Fitting a minibinder to a PTS sugar transporter subunit IIA

How do you cover a greasy surface that has charges all around it? That is the problem posed by this site on the PTS sugar transporter subunit IIA of Mycoplasmopsis pullorum, where hydrophobic side chains on helices and loops lie among acids and arginines. The structures and binding effects we will discuss are all computed, and none is measured.

Here is the target: MVNLRKLVHADSIFLNVDVSDYQDALSFIAQKFYEKGYVEDSERFFKALMYREDVMSTALSGGIALPHGISSTVLKPTLGIFILNTGVDWNALDDQPVNVIFALALNKEDRDLQIDALQELALCSLDNNFLNDLLAAKSADDVLNIFDEIDEKVIF

And here is our 63-residue starting binder: SEALEKFVRRVENLANRLFRYFEREVKKGEDPEKLGQQLWRIFQLVVPDRVPDLEEELKKEKQ

Modelled complex:
């Protein structure tokens, strides 16, 4: 079981985010990861996110999306948490807008980590308490504490 | 190969976890058809048909 808490940092958590659509969200994610030093090239990472998104929407039921990309521009495996003020359409199966984004950045060498991280995130998203706690978070520390509690639980 | 065996184990583990969740929630009264569709979408998201590697594709196009 992968430890999601090791992928999340205070600088990878963004509350009160405003974006106009899912492509704008992916661009915002790439720009923020560049600004924080997680990726070396915002445009290349954005293209990696779009390339994956074009295969099949990363939105799940319940207002979440798991955009992810593998790129040589990724300096370390990073999980970004983006909480939106207003949900955006992301072609989810349940037609609900996305309010919470779990963005995963990986290098090729970390490809095995992708399946492990995505499955833990997707399974956590089945717990409404987890999603509601994230939506109620007031600070990066609140989000970090939520992830600390996950690492202490066996979820299935 | 070793890489293939690791991949298969990860996929089997995910399938088992999703099935345990399915059984538990159906016992609580969840609709099996709706729940099944939701869990199938999770499986598709986590286990891609192809592993995208944009940079590898770009190298192929540079001739």
């Amino acid at each position: 079981m992968v430890n999601l808490r090791k992928l999340v940092h205070a600088d990878s958590i963004f509350l009160n985010v405003d974006v106009s659509d899912y492509q704008d969200a992916l661009s915002f994610i790439a720009q923020k990861f560049y600004e924080k030093g997680y990726v070396e090239d915002s445009e290349r990472f954005f293209k990696a996110l779009m390339y994956r998104e074009d295969v099949m929407s990363t939105a799940l039921s319940g207002g979440i999306a798991l955009p992810h990309g593998i790129s040589s521009t990724v300096l370390k495996p990073t999980l970004g948490i983006f909480i939106l003020n207003t949900g955006v359409d992301w072609n989810a199966l349940d037609d609900q807008p996305v309010n919470v984004i779990f963005a995963l950045a990986l290098n090729k060498e970390d490809r095995d980590l992708q399946i492990d991280a995505l499955q833990e995130l997707a399974l956590c998203s089945l717990d409404n308490n987890f999603l509601n706690d994230l939506l109620a978070a007031k600070s990066a520390d609140d989000v970090l504490n939520i992830f600390d509690e996950i690492d202490e639980k066996v979820i299935f | 190969s070793e890489a293939l065996e690791k991949f298969v184990r990860r996929v089997e583990n995910l399938a088992n976890r999703l099935f345990r969740y399915f059984e538990r929630e159906v016992k609580k009264g969840e609709d099996p058809e709706k729940l099944g569709q939701q869990l199938w979408r999770i499986f598709q998201l986590v286990v891609p048909d192809r592993v995208p590697d944009l940079e590898e594709e770009l190298k192929k196009e540079k001739q």

The binder meets the site with two helices. Each variant makes one swap in the binder's running best, and I will flag the target's residues as we go.

The variant Leu39→Ala, scored against the target, shows a predicted loss in affinity. Leucine on the second helix rests against target Leu126, while alanine makes no steady contact, probably because it is too short. We keep leucine.

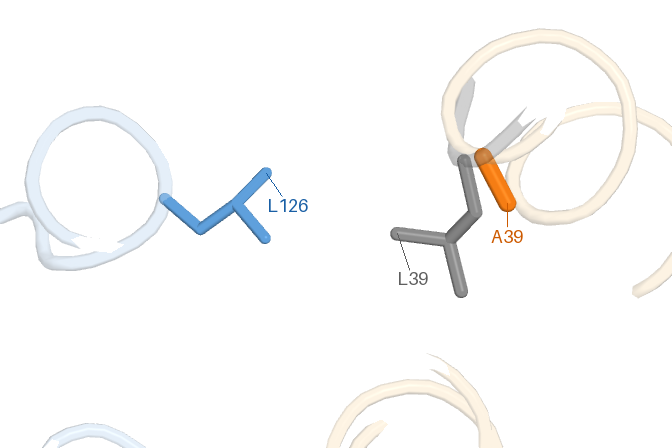
Leu39→Ala beside target Leu126, with the old side chain gray, the new one orange and target residues blue. Dashes in these pictures mark polar contacts in a single prediction; only those that persist from model to model count as bonds in the text.

If Leu45→Ile is tested, it should come out level with the running best. Both second-helix side chains touch target Thr58 and Leu60. Isoleucine gives up target Leu66, while its backbone hydrogen bonds to target Arg52. A similar hydrophobe seems to serve, but leucine stays.

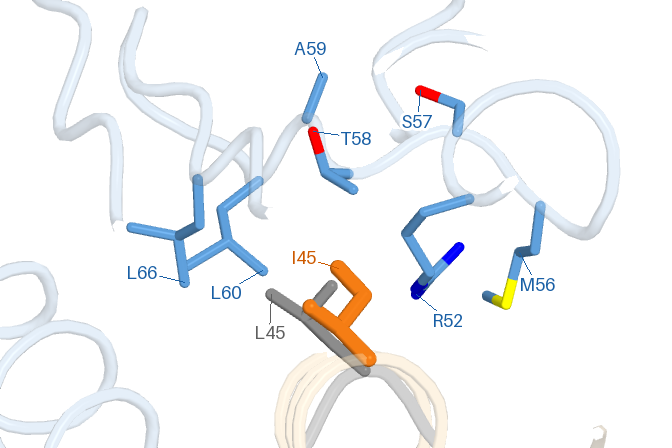
Leu45→Ile near target Arg52, Thr58, Leu60 and Leu66.

It seems that Pro48→His, placed in the running best, favors binding in the model. Proline has no steady target contact, whereas histidine lies against target Val55 and Met56. Removing proline may also ease the second helix, and the whole binder shifts position, so the cause is hard to isolate. We carry His48 forward.

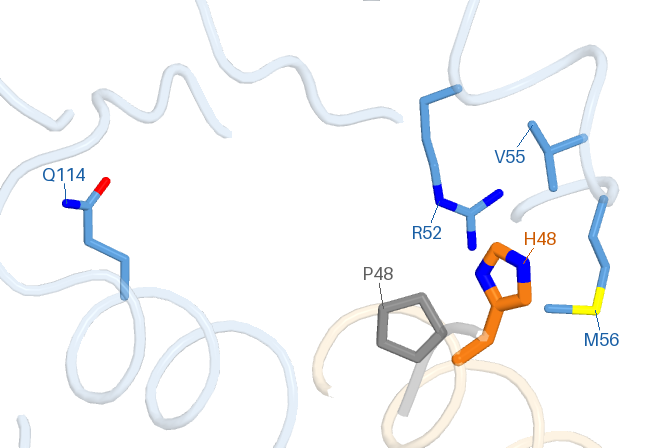
Pro48→His near target Arg52, Val55 and Met56.

Asp53→Leu brings a predicted gain in affinity. In the shifted arrangement, this second-helix aspartate touches target Arg111 but sits close to another negative charge, target Asp112. Leucine nestles against both and against target Ile115, plausibly replacing repulsion with packing. Leu53 joins the running best.

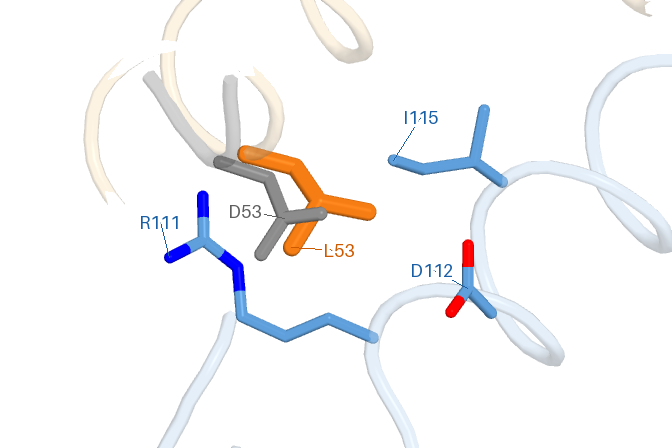
Asp53→Leu beside target Arg111, Asp112 and Ile115.

Leu45→Arg should come out far behind the running best. Leucine now contacts target Thr58, Leu60 and Leu118. Arginine keeps Leu60, reaches target Met56 and hydrogen bonds to the backbone of target Ser57 and Ala59, while binder Arg41 loses its hold on that loop. The new bonds apparently cannot pay for putting a charge in a hydrophobic spot, and we keep leucine.

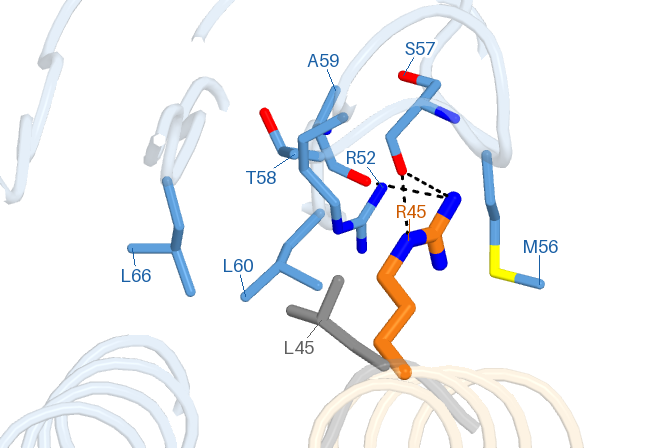
Leu45→Arg at the target loop from Met56 to Leu60.

Ala3→Pro appears inconsequential for predicted binding. Neither residue has a steady target contact, and proline is often tolerated so near the start of a helix. Alanine remains.

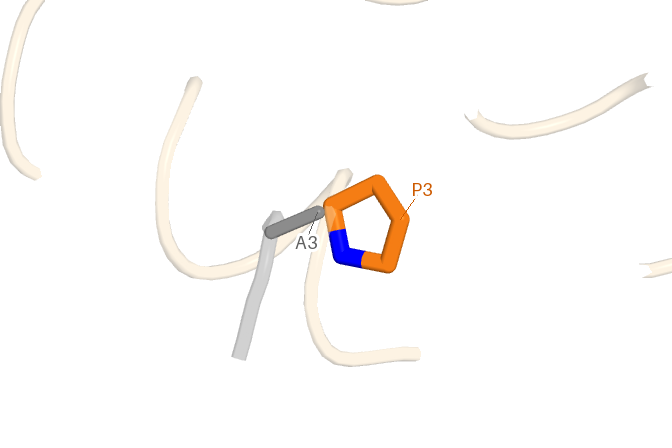
Ala3→Pro, with no target residue close enough to draw.

For Ile42→Asn, the prediction is a large loss in affinity. Isoleucine, on the second helix, fits among target Leu60, Ala122 and Leu126. Asparagine still touches Leu60 and hydrogen bonds to the backbone of Ala122, but loses Leu126. A polar amide is probably costly in these oily surroundings, so isoleucine stays.

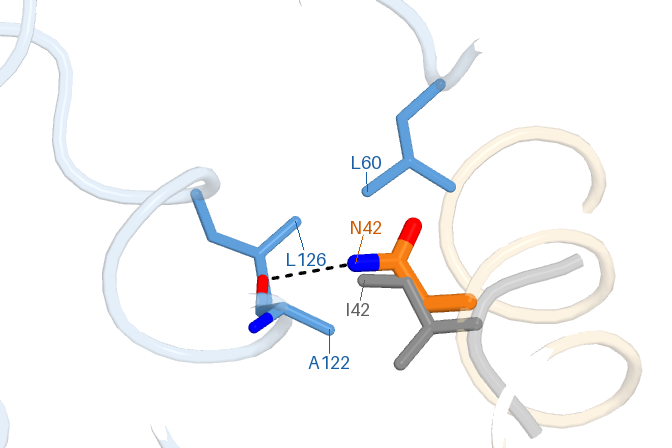
Ile42→Asn among target Leu60, Ala122 and Leu126.

If we try Glu56→Tyr, it should finish about even with the running best. Glutamate, late in the second helix, forms a salt bridge with target Arg111, and tyrosine finds no lasting partner. That bridge may be worth little, as exposed ion pairs often are. We leave glutamate in place.

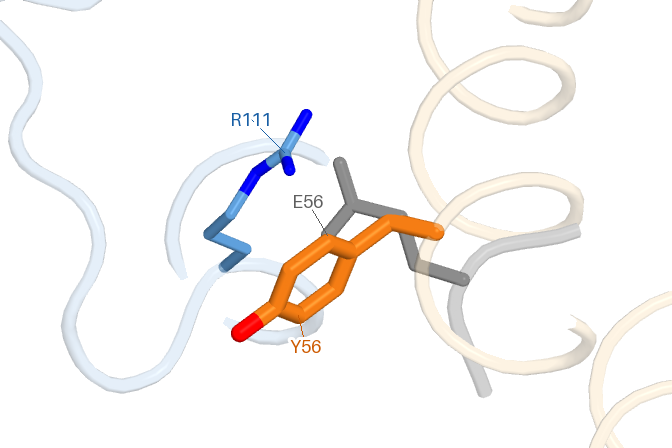
Glu56→Tyr near target Arg111.

In the model, Leu18→Glu makes no real difference to binding. On the first helix, both side chains only graze target Leu123, which may be why even a new charge is tolerated. Leucine is retained.

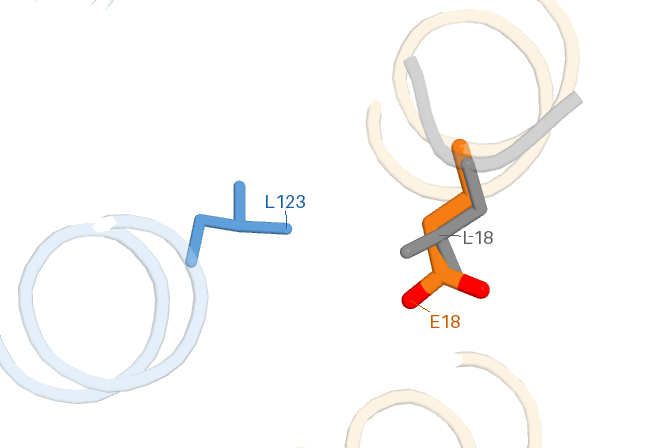
Leu18→Glu near target Leu123.

The variant Tyr21→Phe leaves predicted affinity essentially unchanged. Either ring, projecting from the first helix, lies against target Leu126 and Phe156. Only tyrosine hydrogen bonds to the backbone of Leu126, so that bond looks dispensable. We stay with tyrosine.

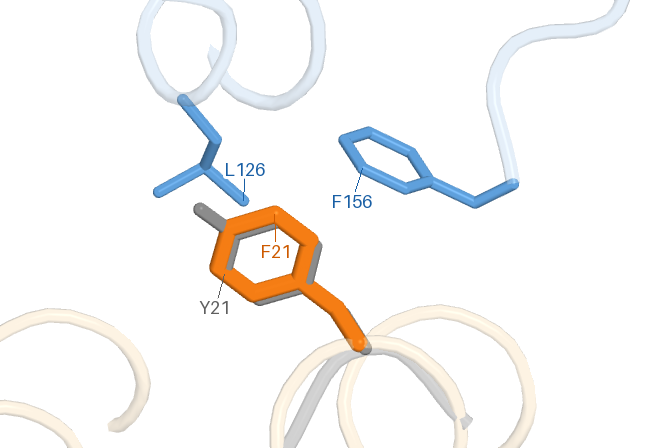
Tyr21→Phe against target Leu126 and Phe156.

Glu57→Arg should come out ahead of the running best. Glutamate, toward the end of the second helix, puts a negative charge near target Asp112, and arginine forms a salt bridge with it instead. Turning repulsion into attraction is the likely benefit, even though binder Arg10 loses its own bridge to that aspartate. We carry Arg57 forward.

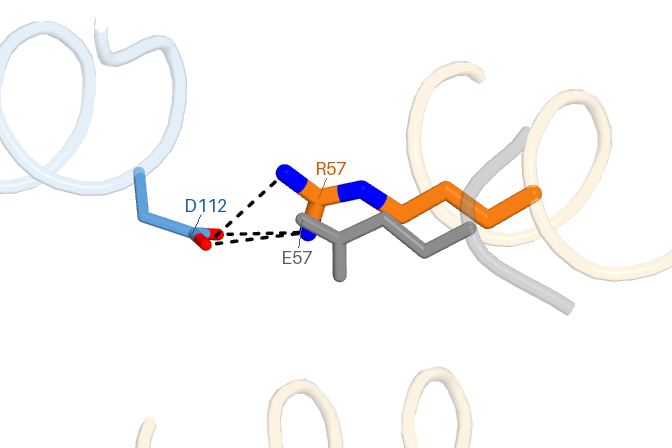
Glu57→Arg beside target Asp112.

Arg50→Leu looks unfavorable to predicted binding. This second-helix arginine leans on target Ile115, makes a salt bridge with target Asp116 and hydrogen bonds to target Gln119. Leucine preserves only the Ile115 contact, which suggests that the charged tip matters here. Arginine stays.

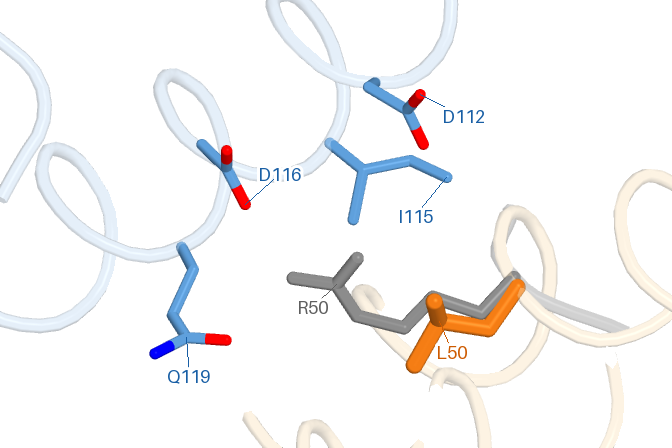
Arg50→Leu near target Ile115, Asp116 and Gln119.

With Gln38→Met, we see no appreciable change in computed affinity. Glutamine on the second helix touches target Ser61 and Leu126, and methionine only Ser61. A greasier side chain finds nothing extra to cover, so we keep glutamine.

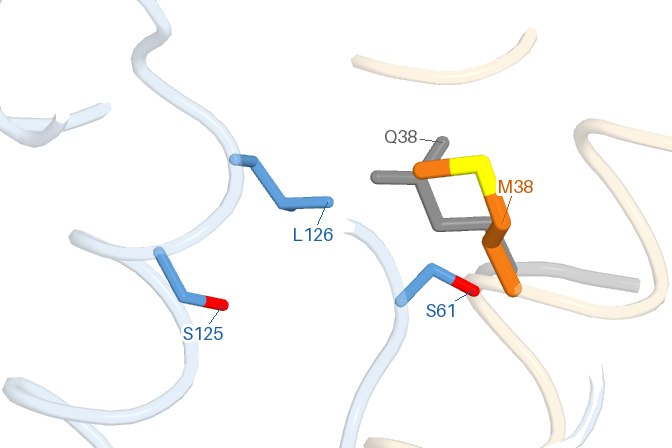
Gln38→Met near target Ser61, Ser125 and Leu126.

If Glu56→Gln is tested, we expect it to tie with the running best. Like tyrosine, the neutral amide gives up the salt bridge to target Arg111 and makes no steady contact in return, another sign that this pair contributes little. Glutamate remains.

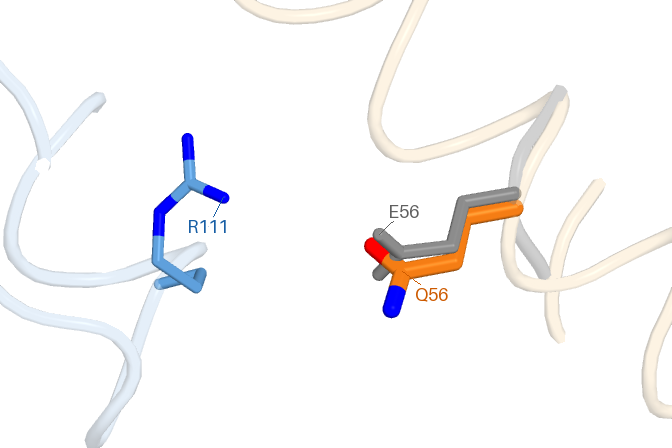
Glu56→Gln near target Arg111.

It seems that Arg17→Leu works against binding in the model. Arginine on the first helix pairs with target Glu120, whereas leucine touches target Phe156 instead. Binder Leu45 also loses contacts, so the cost may extend beyond the missing salt bridge. We keep arginine.

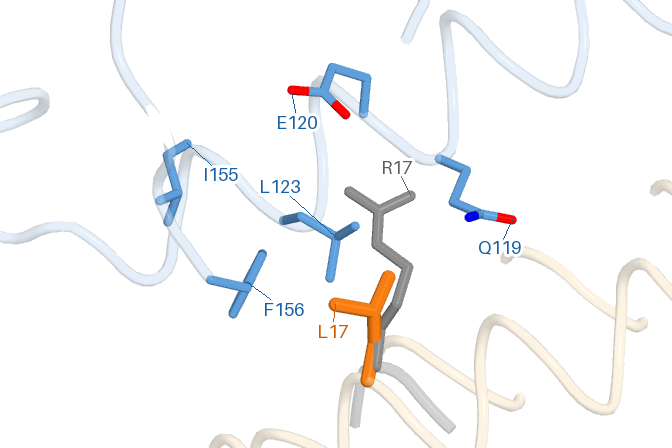
Arg17→Leu near target Glu120, Leu123 and Phe156.

The variant His48→Ser leaves predicted affinity about the same. Serine trades histidine's contacts with target Val55 and Met56 for a hydrogen bond to target Arg52. The ring is therefore not essential: perhaps either contact will do, or perhaps the earlier gain came from removing proline. Histidine stays.

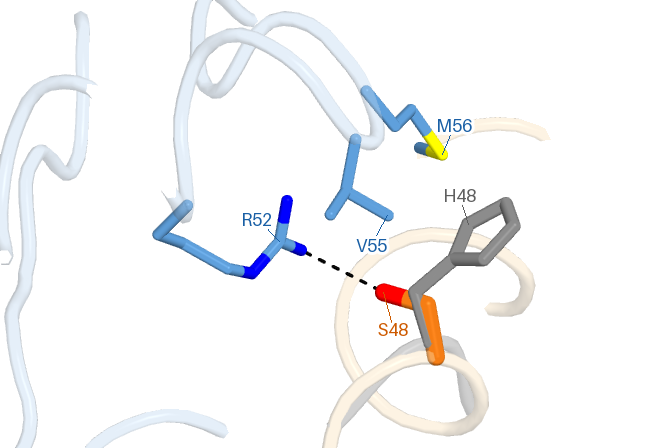
His48→Ser near target Arg52, Val55 and Met56.

Our best design, then, carries Pro48→His, Asp53→Leu and Glu57→Arg. It is predicted to bind far better than the start, with a confidently modelled interface.

Its sequence is: SEALEKFVRRVENLANRLFRYFEREVKKGEDPEKLGQQLWRIFQLVVHDRVPLLEERLKKEKQ

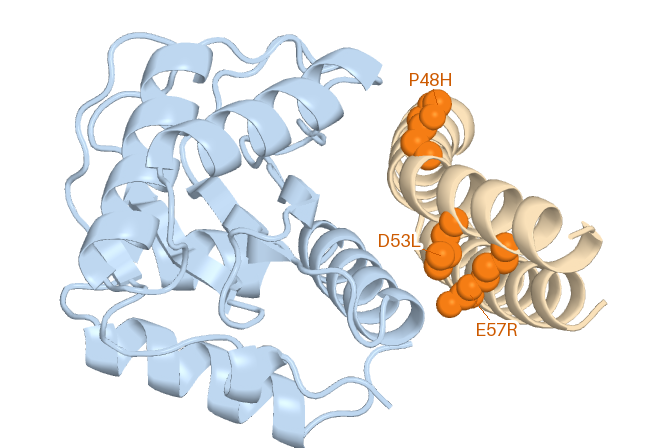
The final complex, with the target pale blue, the binder pale orange and the side chains changed by Pro48→His, Asp53→Leu and Glu57→Arg as orange spheres.

So what does this target want? The predictions favor a hydrophobic center on binder positions 39, 42 and 45, covering target Leu60, Ala122 and Leu126. That means leucine rather than alanine at 39, isoleucine at 42, and leucine or isoleucine at 45. Asparagine at 42 and arginine at 45 are the costliest choices, despite their new hydrogen bonds.

Around that center, the predictions favor arginines at binder positions 17, 50 and 57, facing target Glu120, Asp116 and Asp112 respectively. They disfavor leucine at 17 or 50, and acids at 53 or 57 near target Asp112, with leucine preferred at 53. Position 48 accepts histidine or serine, and proline there is best avoided. Either aromatic ring tried at 21 serves, and positions 3, 18, 38 and 56 tolerate the swaps we have seen. In short, the modelled target prefers a binder that keeps the middle greasy and meets its acids with positive charge.